A nanobody against a transthyretin-like protein from Panagrolaimus

Our starting design is a nanobody that lays its long CDR3 loop across the strands of a transthyretin-like family protein from Panagrolaimus. All structures are models, and every shift in binding is computed, with no measurement to confirm it.

The target sequence, possibly one domain of the protein: MFGFSTAGLLSRTQSTAIRGSVICGGKRFGTVRLELWDKDRTDPDDLMMKPVKISYGDTFTLEGKENELTTIDPELRIIHNCGYENERCLKKSIVLISDEYVTDGPIPKKLFRAGTIDLRKMKSTDTKECN

The starting nanobody, numbered sequentially without an antibody scheme: QVQLVESGGGSVQAGGSLRLSCAASGNIYSIDVMGWFRQGPGKEREGVASINTRDGSTYYTDSVKGRFTISQDNAKNTIYLQMNSLKPEDTAMYFCAGRRGPGPGLYGPVLYDYWGRGTQVTVSS

Co-folded model of the target and the binder:
């Protein structure tokens, strides 16, 4: 039996959290942009949090949330140029966040510790952010 | 390695004010954000306010906006919570906490690495 408004019962806030660092093996300096998304979303209004920029080697801690009826499939998107510094377009690499790190509620109860993410060891795809 | 020590809790009547302090010591260079959490009877621990110790940006939970102010004194490695216009609903154990990694917003407790023992605030009607 529902004790909330109909909108609250048909829509639920879900959240997730991730900590790690990003490197580009063999490079000392550079920055990346970190974005937290529900899988397959592309509309900027669907971002789970405000994107952040970090330098290689910095620790990041991100928390994001989304209102969605079905369980979200969160992923970290890393926007970078690691290994592609001479190309016009930035690259995207993806870290999947498993369902066990999804909290049914606005406050995450589990933190995914992703460790050091080496962009040289990841697949990268083109973005539309080009020079 | 990091120790957080709260002070300034106590009992006040509704409408009153208190100022909490949290002094940090040890390997404080590992802390990018400090904040205050509270836990009332039968409730989960909730974030109250946070401050990025490097750039000074602050965040508050909605129920305290306009009444509470978080601030810092970096020379003393101390943060404060000025609590004005206190209500019985503010009665809770208040905890100081610290975390690595800056980020926007008032984050949940699982993301905090260091915790104080807490200080009790009691607001009577």
């Amino acid at each position: 039996m529902f004790g909330f408004s109909t909108a609250g019962l048909l829509s639920r806030t879900q959240s997730t959290a991730i900590r790690g660092s990003v490197i580009c093996g063999g490079k000392r300096f550079g920055t990346v942009r970190l974005e937290l998304w529900d899988k397959d979303r592309t509309d900027p209004d669907d971002l789970m949090m405000k994107p952040v920029k970090i330098s290689y080697g910095d620790t990041f801690t991100l928390e994001g949330k989304e209102n969605e009826l079905t369980t979200i499939d969160p992923e970290l998107r890393i926007i970078h140029n690691c290994g592609y510094e001479n190309e016009r377009c930035l690259k995207k690499s993806i870290v999947l966040i498993s369902d066990e790190y999804v909290t049914d509620g606005p406050i995450p109860k589990k933190l995914f510790r992703a460790g050091t993410i080496d962009l040289r060891k990841m697949k990268s795809t083109d973005t539309k952010e080009c020079n | 390695q990091v120790q957080l020590v709260e002070s300034g809790g106590g009992s006040v009547q509704a409408g009153g004010s208190l100022r909490l302090s949290c002094a940090a010591s040890g390997n404080i260079y590992s802390i990018d954000v400090m904040g205050w959490f509270r836990q009332g009877p039968g409730k989960e621990r909730e974030g109250v306010a946070s401050i990025n110790t490097r750039d000074g940006s602050t965040y508050y939970t909605d129920s305290v906006k306009g009444r509470f102010t978080i601030s810092q004194d970096n020379a003393k490695n101390t943060i404060y919570l000025q609590m004005n216009s206190l209500k019985p609903e503010d009665t809770a154990m208040y905890f100081c906490a610290g975390r690595r990694g800056p980020g926007p917003g008032l984050y949940g407790p699982v993301l905090y690495d260091y915790w104080g023992r807490g200080t009790q605030v009691t607001v009577s009607s």

The binder's Arg100, Tyr107 and Leu111 meet a strand around target Thr61, while its Asp113 forms a salt bridge with target Arg19. Binder Val110 rests on the target loop from Pro108 to Lys110. Each mutant is built from the incumbent, the best design so far, and swaps lie in CDR3 unless I say otherwise.

With Tyr107→Phe and Val110→Gly, predicted binding weakens sharply. Phenylalanine lacks the hydroxyl that can bond to target Thr61's backbone, and glycine has nothing to lay against the target loop. No reliable pose emerges, so either loss could matter.

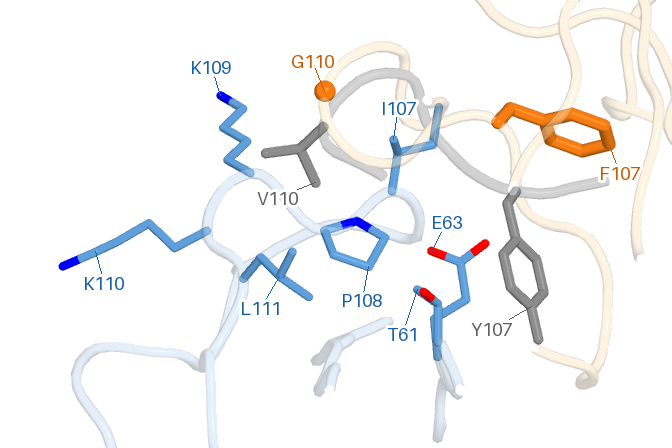
Tyr107→Phe and Val110→Gly near target Thr61, Glu63 and Pro108 to Lys110, with old side chains gray, new ones orange and target residues blue. Each close-up shows one of several predicted models, with close polar atoms joined by dashes; the text goes by what most predictions agree on, which may be fewer bonds.

Due to Gly101→Thr and Val110→Lys, the modelled interaction is badly undermined, and the pose is uncertain. Threonine adds bulk where glycine grazed target Thr59 and Thr61. The lysine may be repelled by target Lys109 and Lys110, where valine packed.

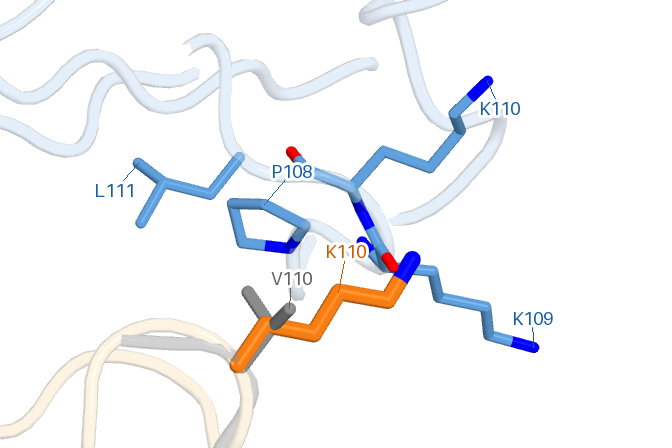
Val110→Lys, overlaid on the earlier pose, near target Pro108, Lys109 and Lys110.

With Arg100→Trp, Pro109→His and Asp113→Tyr in place, the binder is predicted to fall far below the incumbent. It finds no dependable pose. Tyrosine cannot keep the salt bridge to target Arg19, though tryptophan's bulk beside target Thr59, or losing proline's stiffness, could also contribute.

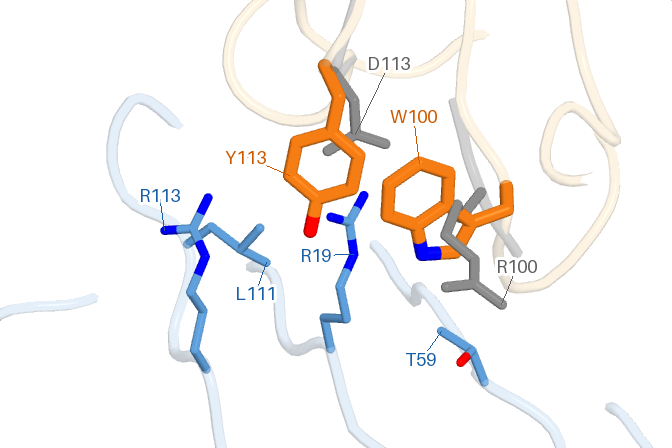
Arg100→Trp and Asp113→Tyr, overlaid on the earlier pose, near target Arg19 and Thr59.

With Gly108→Ala and Asp113→Leu, computed binding weakens. Glycine's backbone bonded to target Glu63, something alanine could do in principle, whereas leucine cannot pair with target Arg19. I suspect the lost charge, but the pose is unresolved.

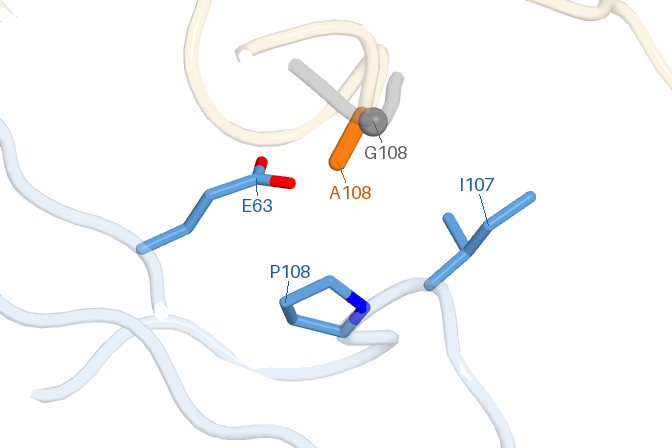
Gly108→Ala near target Glu63, Ile107 and Pro108.

Due to Leu106→Val, Tyr107→Leu and Asp113→Leu, the predicted interaction is undermined. Leu106 only brushed target Glu63, while Tyr107 packed against it and target Leu62. The pose is again unclear, and the missing aspartate is a recurring suspect.

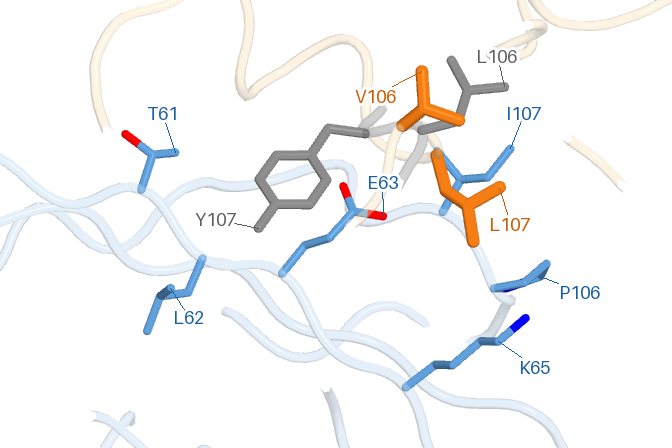
Leu106→Val and Tyr107→Leu near target Thr61, Leu62 and Glu63.

With Pro102→Ile and Pro104→Thr in place, the binder far outperforms the incumbent in the prediction, and takes over. Pro102 hardly reached the target, but Ile102 packs against target Asp58 and bonds backbone to backbone with target Thr59 and Thr61. Proline has no amide hydrogen to donate, so removing it plausibly lets the loop pair like an extra strand. Thr104 gives up proline's packing on target Val52, while binder Arg54, in CDR2, gains a salt bridge to target Asp58. The two swaps share the credit.

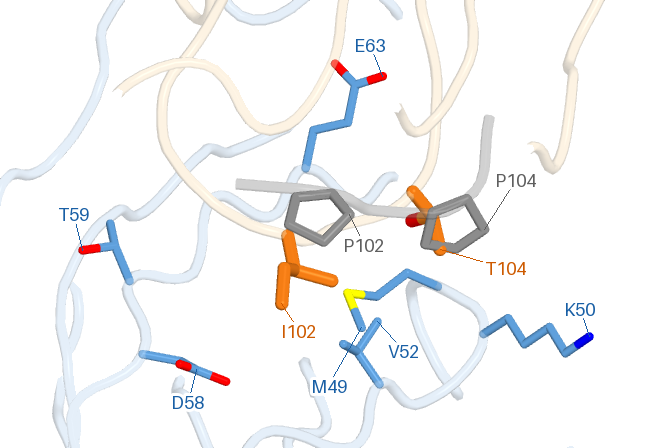
Pro102→Ile and Pro104→Thr near target Val52, Asp58 and Thr59.

With Gly105→Pro and Leu111→Gln, modelled binding drops steeply. Glutamine keeps leucine's backbone bond to target Arg19 and adds a hydrogen bond to target Glu63, but loses the packing on target Ala17. Proline loses glycine's light touch on that glutamate and may strain the loop. The contacts alone hardly explain so large a drop.

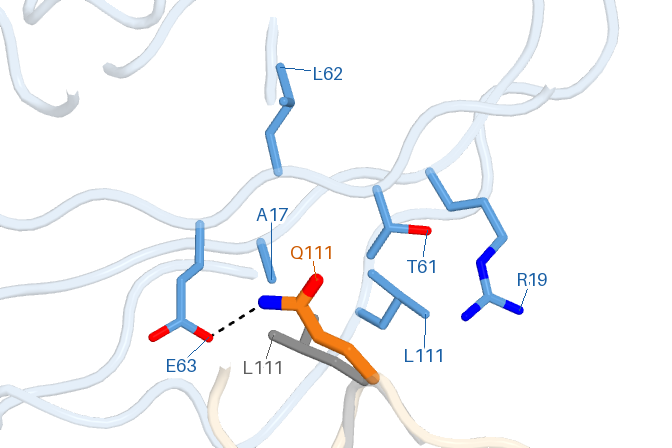
Leu111→Gln near target Ala17, Arg19, Thr61 and Glu63.

After Ile102→Leu and Gly108→Leu, the computed interaction is essentially undisturbed, and the incumbent stays. Leu102 keeps both backbone partners but stops packing on target Asp58. Leu108 trades a backbone bond for packing on target Glu63, Ile107 and Pro108, while the framework's Glu44 loses its salt bridge to target Lys109. Gains and losses may cancel.

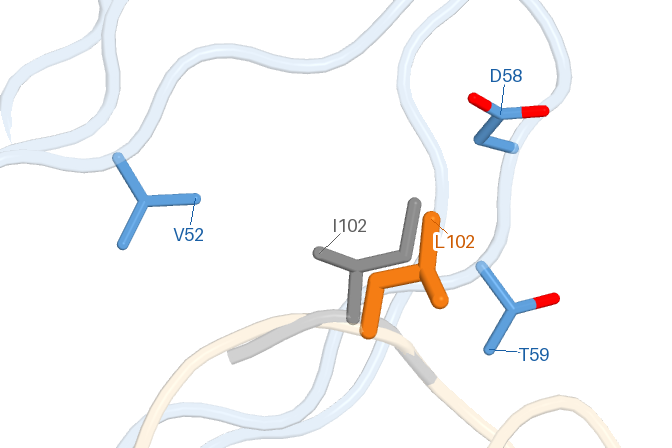
Ile102→Leu near target Val52, Asp58 and Thr59.

With Leu106→Met, Gly108→Pro and Leu111→Phe in place, the binder is expected to trail the incumbent badly, and has no trustworthy pose. Proline cannot donate a backbone hydrogen bond to target Glu63, and phenylalanine may crowd leucine's spot by target Ala17 and Thr61.

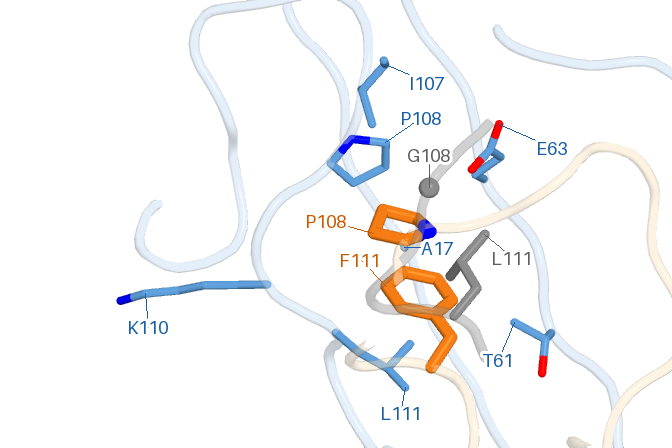
Gly108→Pro and Leu111→Phe near target Ala17, Thr61, Glu63 and Pro108.

With Gly101→Tyr and Gly103→Ala, predicted binding falls sharply. Both glycines skim the target strand around Thr61, flanking the backbone bonds of binder Ile102. Side chains might obstruct that close approach, though no firm pose is available to show it.

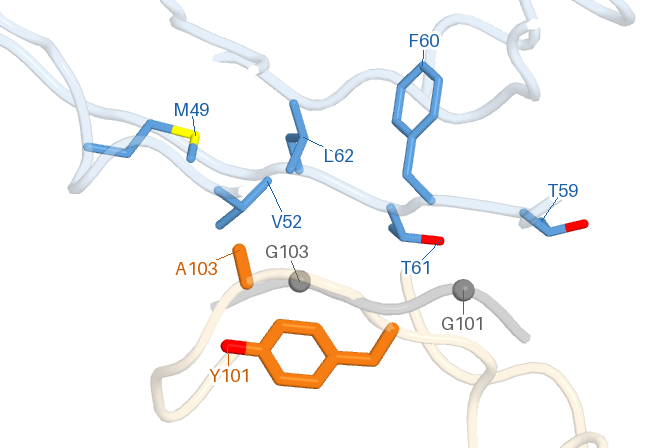
Gly101→Tyr and Gly103→Ala near target Val52 and Thr59 to Leu62.

Due to Arg100→Ile and Gly108→Lys, the modelled interaction is reinforced, and we carry both forward. Ile100 loses a hydrogen bond to target Thr59, keeps the backbone bonds to target Arg19 and Thr61, and now packs against that arginine, perhaps helped by shedding a like charge. Lys108 replaces glycine's backbone bond with a salt bridge to target Glu63. Binder Thr104 also gains bonds to the backbone of target Thr61 and Glu63.

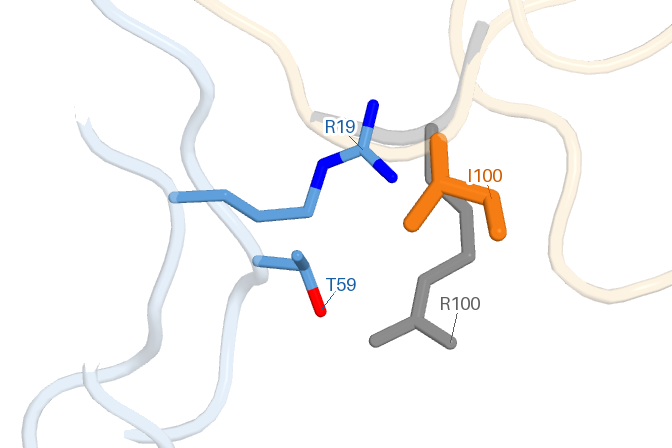
Arg100→Ile near target Arg19 and Thr59.

With Arg54→His in CDR2, Gly103→Val and Thr104→Ile in place, the binder is predicted to lag far behind the incumbent. Histidine is unlikely to keep the salt bridge to target Asp58, valine may crowd the strand, and isoleucine lacks a hydroxyl for target Glu63's backbone. The pose is too uncertain to choose among these.

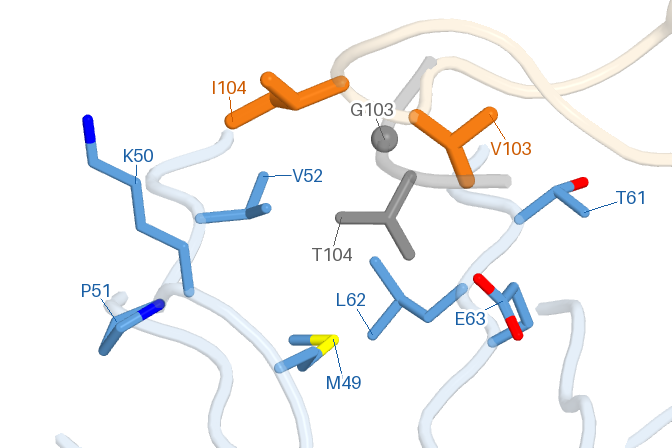
Gly103→Val and Thr104→Ile, overlaid on the earlier pose, near target Met49, Val52, Thr61 and Glu63.

With Gly101→Phe and Thr104→Ser, computed binding weakens greatly, leaving no credible pose. Serine keeps the hydroxyl but lacks threonine's methyl, which may serve the packing on target Met49. A ring replacing the glycine against the strand looks more disruptive, though that is inference.

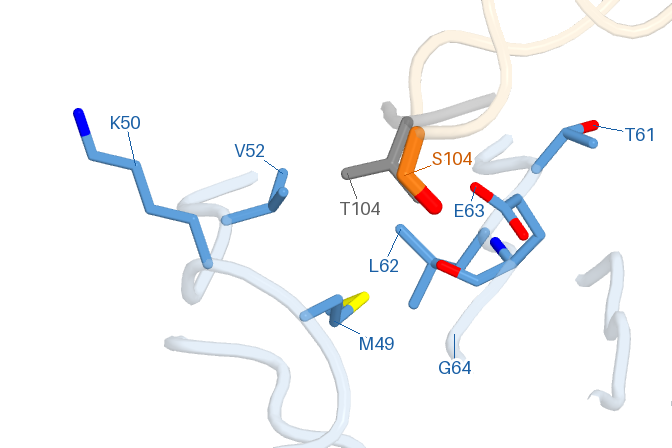
Thr104→Ser, overlaid on the earlier pose, near target Met49, Thr61 and Glu63.

Due to Leu106→Tyr, Tyr107→Phe and Lys108→Ala, the predicted interaction is strengthened, giving us a new incumbent. Tyr106 just grazes target Glu63, and position 107 has no lasting contact before or after. Alanine surrenders the salt bridge and packs on target Pro108, while binder Val110 gains packing on target Lys109 and Lys110. Perhaps the loop seats better. Notice that Phe107 and Ala108 each appeared earlier in losing mutants, so their company matters.

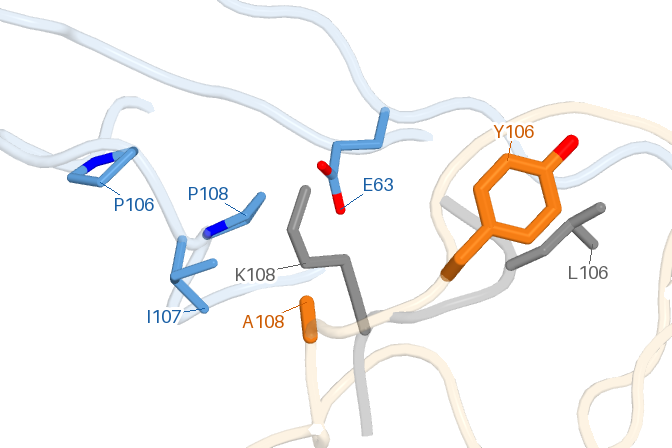
Leu106→Tyr and Lys108→Ala near target Glu63, Ile107 and Pro108.

With Gly103→Phe, Thr104→Arg and Leu111→Trp in place, the binder greatly underperforms the incumbent in the model. All three add bulk where the old residues lay against target Thr61, and arginine removes threonine's hydroxyl. Crowding is plausible, but no pose is convincing.

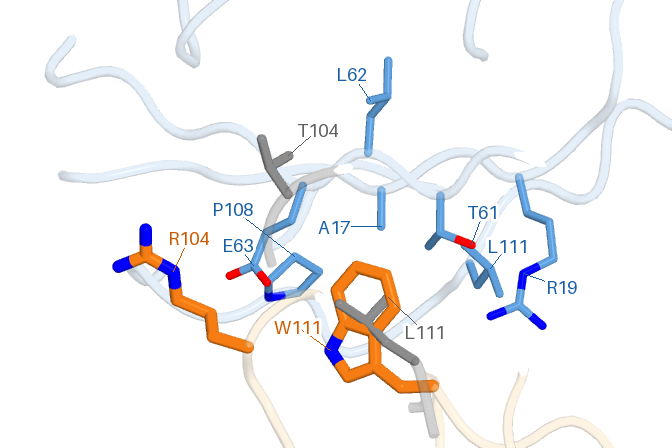
Thr104→Arg and Leu111→Trp near target Arg19, Thr61 and Glu63.

With Gly101→Ala and Gly103→Ala, expected binding drops heavily. Ala103 still touches the target only lightly. Ala101 now packs on target Thr59, Phe60 and Thr61, but binder Ile100 loses its backbone bonds to target Arg19 and Thr61. Even methyl groups seem enough to upset the pairing.

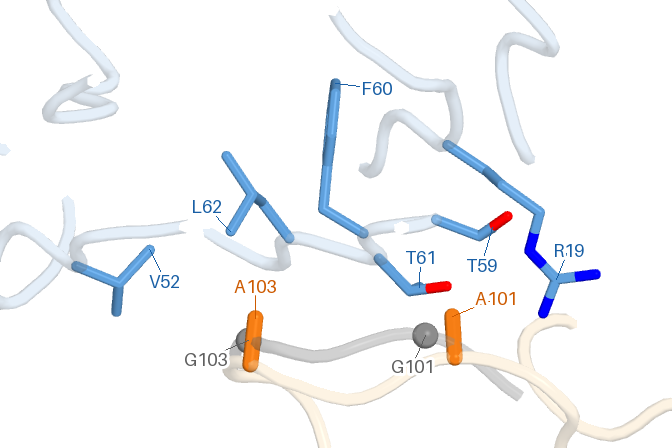
Gly101→Ala and Gly103→Ala near target Arg19, Val52 and Thr59 to Leu62.

Due to Ile100→Tyr and Gly101→Leu, the computed interaction is severely undermined. Leu101 packs on target Arg19, Thr59 and Thr61, while Tyr100 keeps none of isoleucine's steady contacts. Again, new packing at 101 apparently costs the neighbor its backbone bonds.

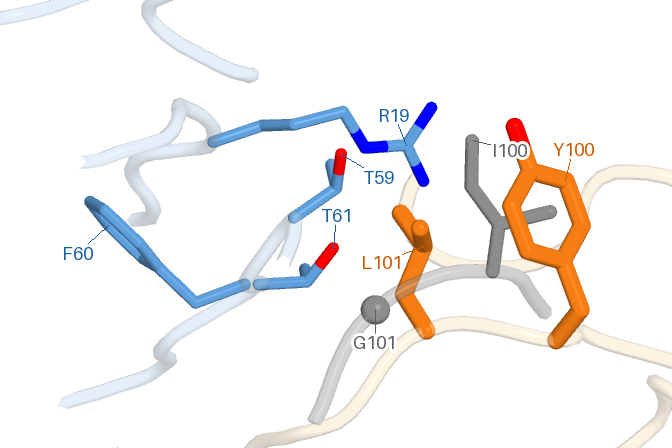
Ile100→Tyr and Gly101→Leu near target Arg19, Thr59, Phe60 and Thr61.

The best design therefore carries Arg100→Ile, Pro102→Ile, Pro104→Thr, Leu106→Tyr, Tyr107→Phe and Gly108→Ala. It has a confidently modelled interface and is predicted to bind far better than the start.

Its sequence: QVQLVESGGGSVQAGGSLRLSCAASGNIYSIDVMGWFRQGPGKEREGVASINTRDGSTYYTDSVKGRFTISQDNAKNTIYLQMNSLKPEDTAMYFCAGRIGIGTGYFAPVLYDYWGRGTQVTVSS

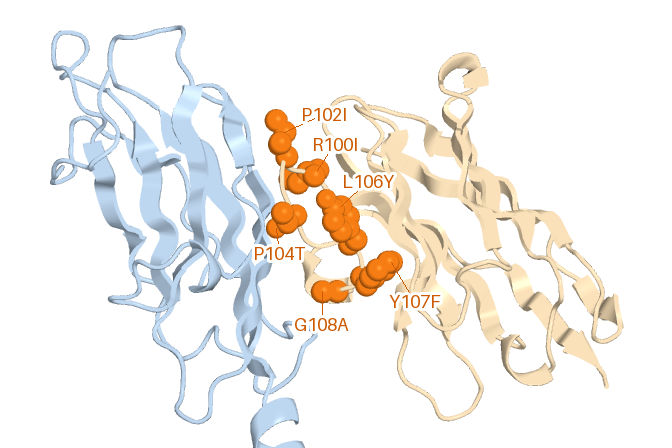
The whole final complex, with the target pale blue, the binder pale orange and side chains that differ from the start as orange spheres.

So what does this target want? The predictions favor a CDR3 whose backbone, at positions 100, 102 and 104, bonds along target Thr59 to Glu63 and reaches target Arg19. They favor isoleucine at 100, isoleucine or perhaps leucine at 102, and threonine at 104, with glycines between them at 101 and 103. Further along the binder, they favor Val110 against the target's lysine-bearing loop, Leu111 against target Thr61, and an acidic Asp113 facing target Arg19. Positions 106 to 108 appear more forgiving.

The predictions argue against prolines in the pairing stretch, side chains at 101 or 103, large rings at 100 or 111, and losing the charge at 113. Since swaps always came in groups, each preference remains an inference, but the models consistently disfavor packing gained at the expense of those backbone bonds at position 100.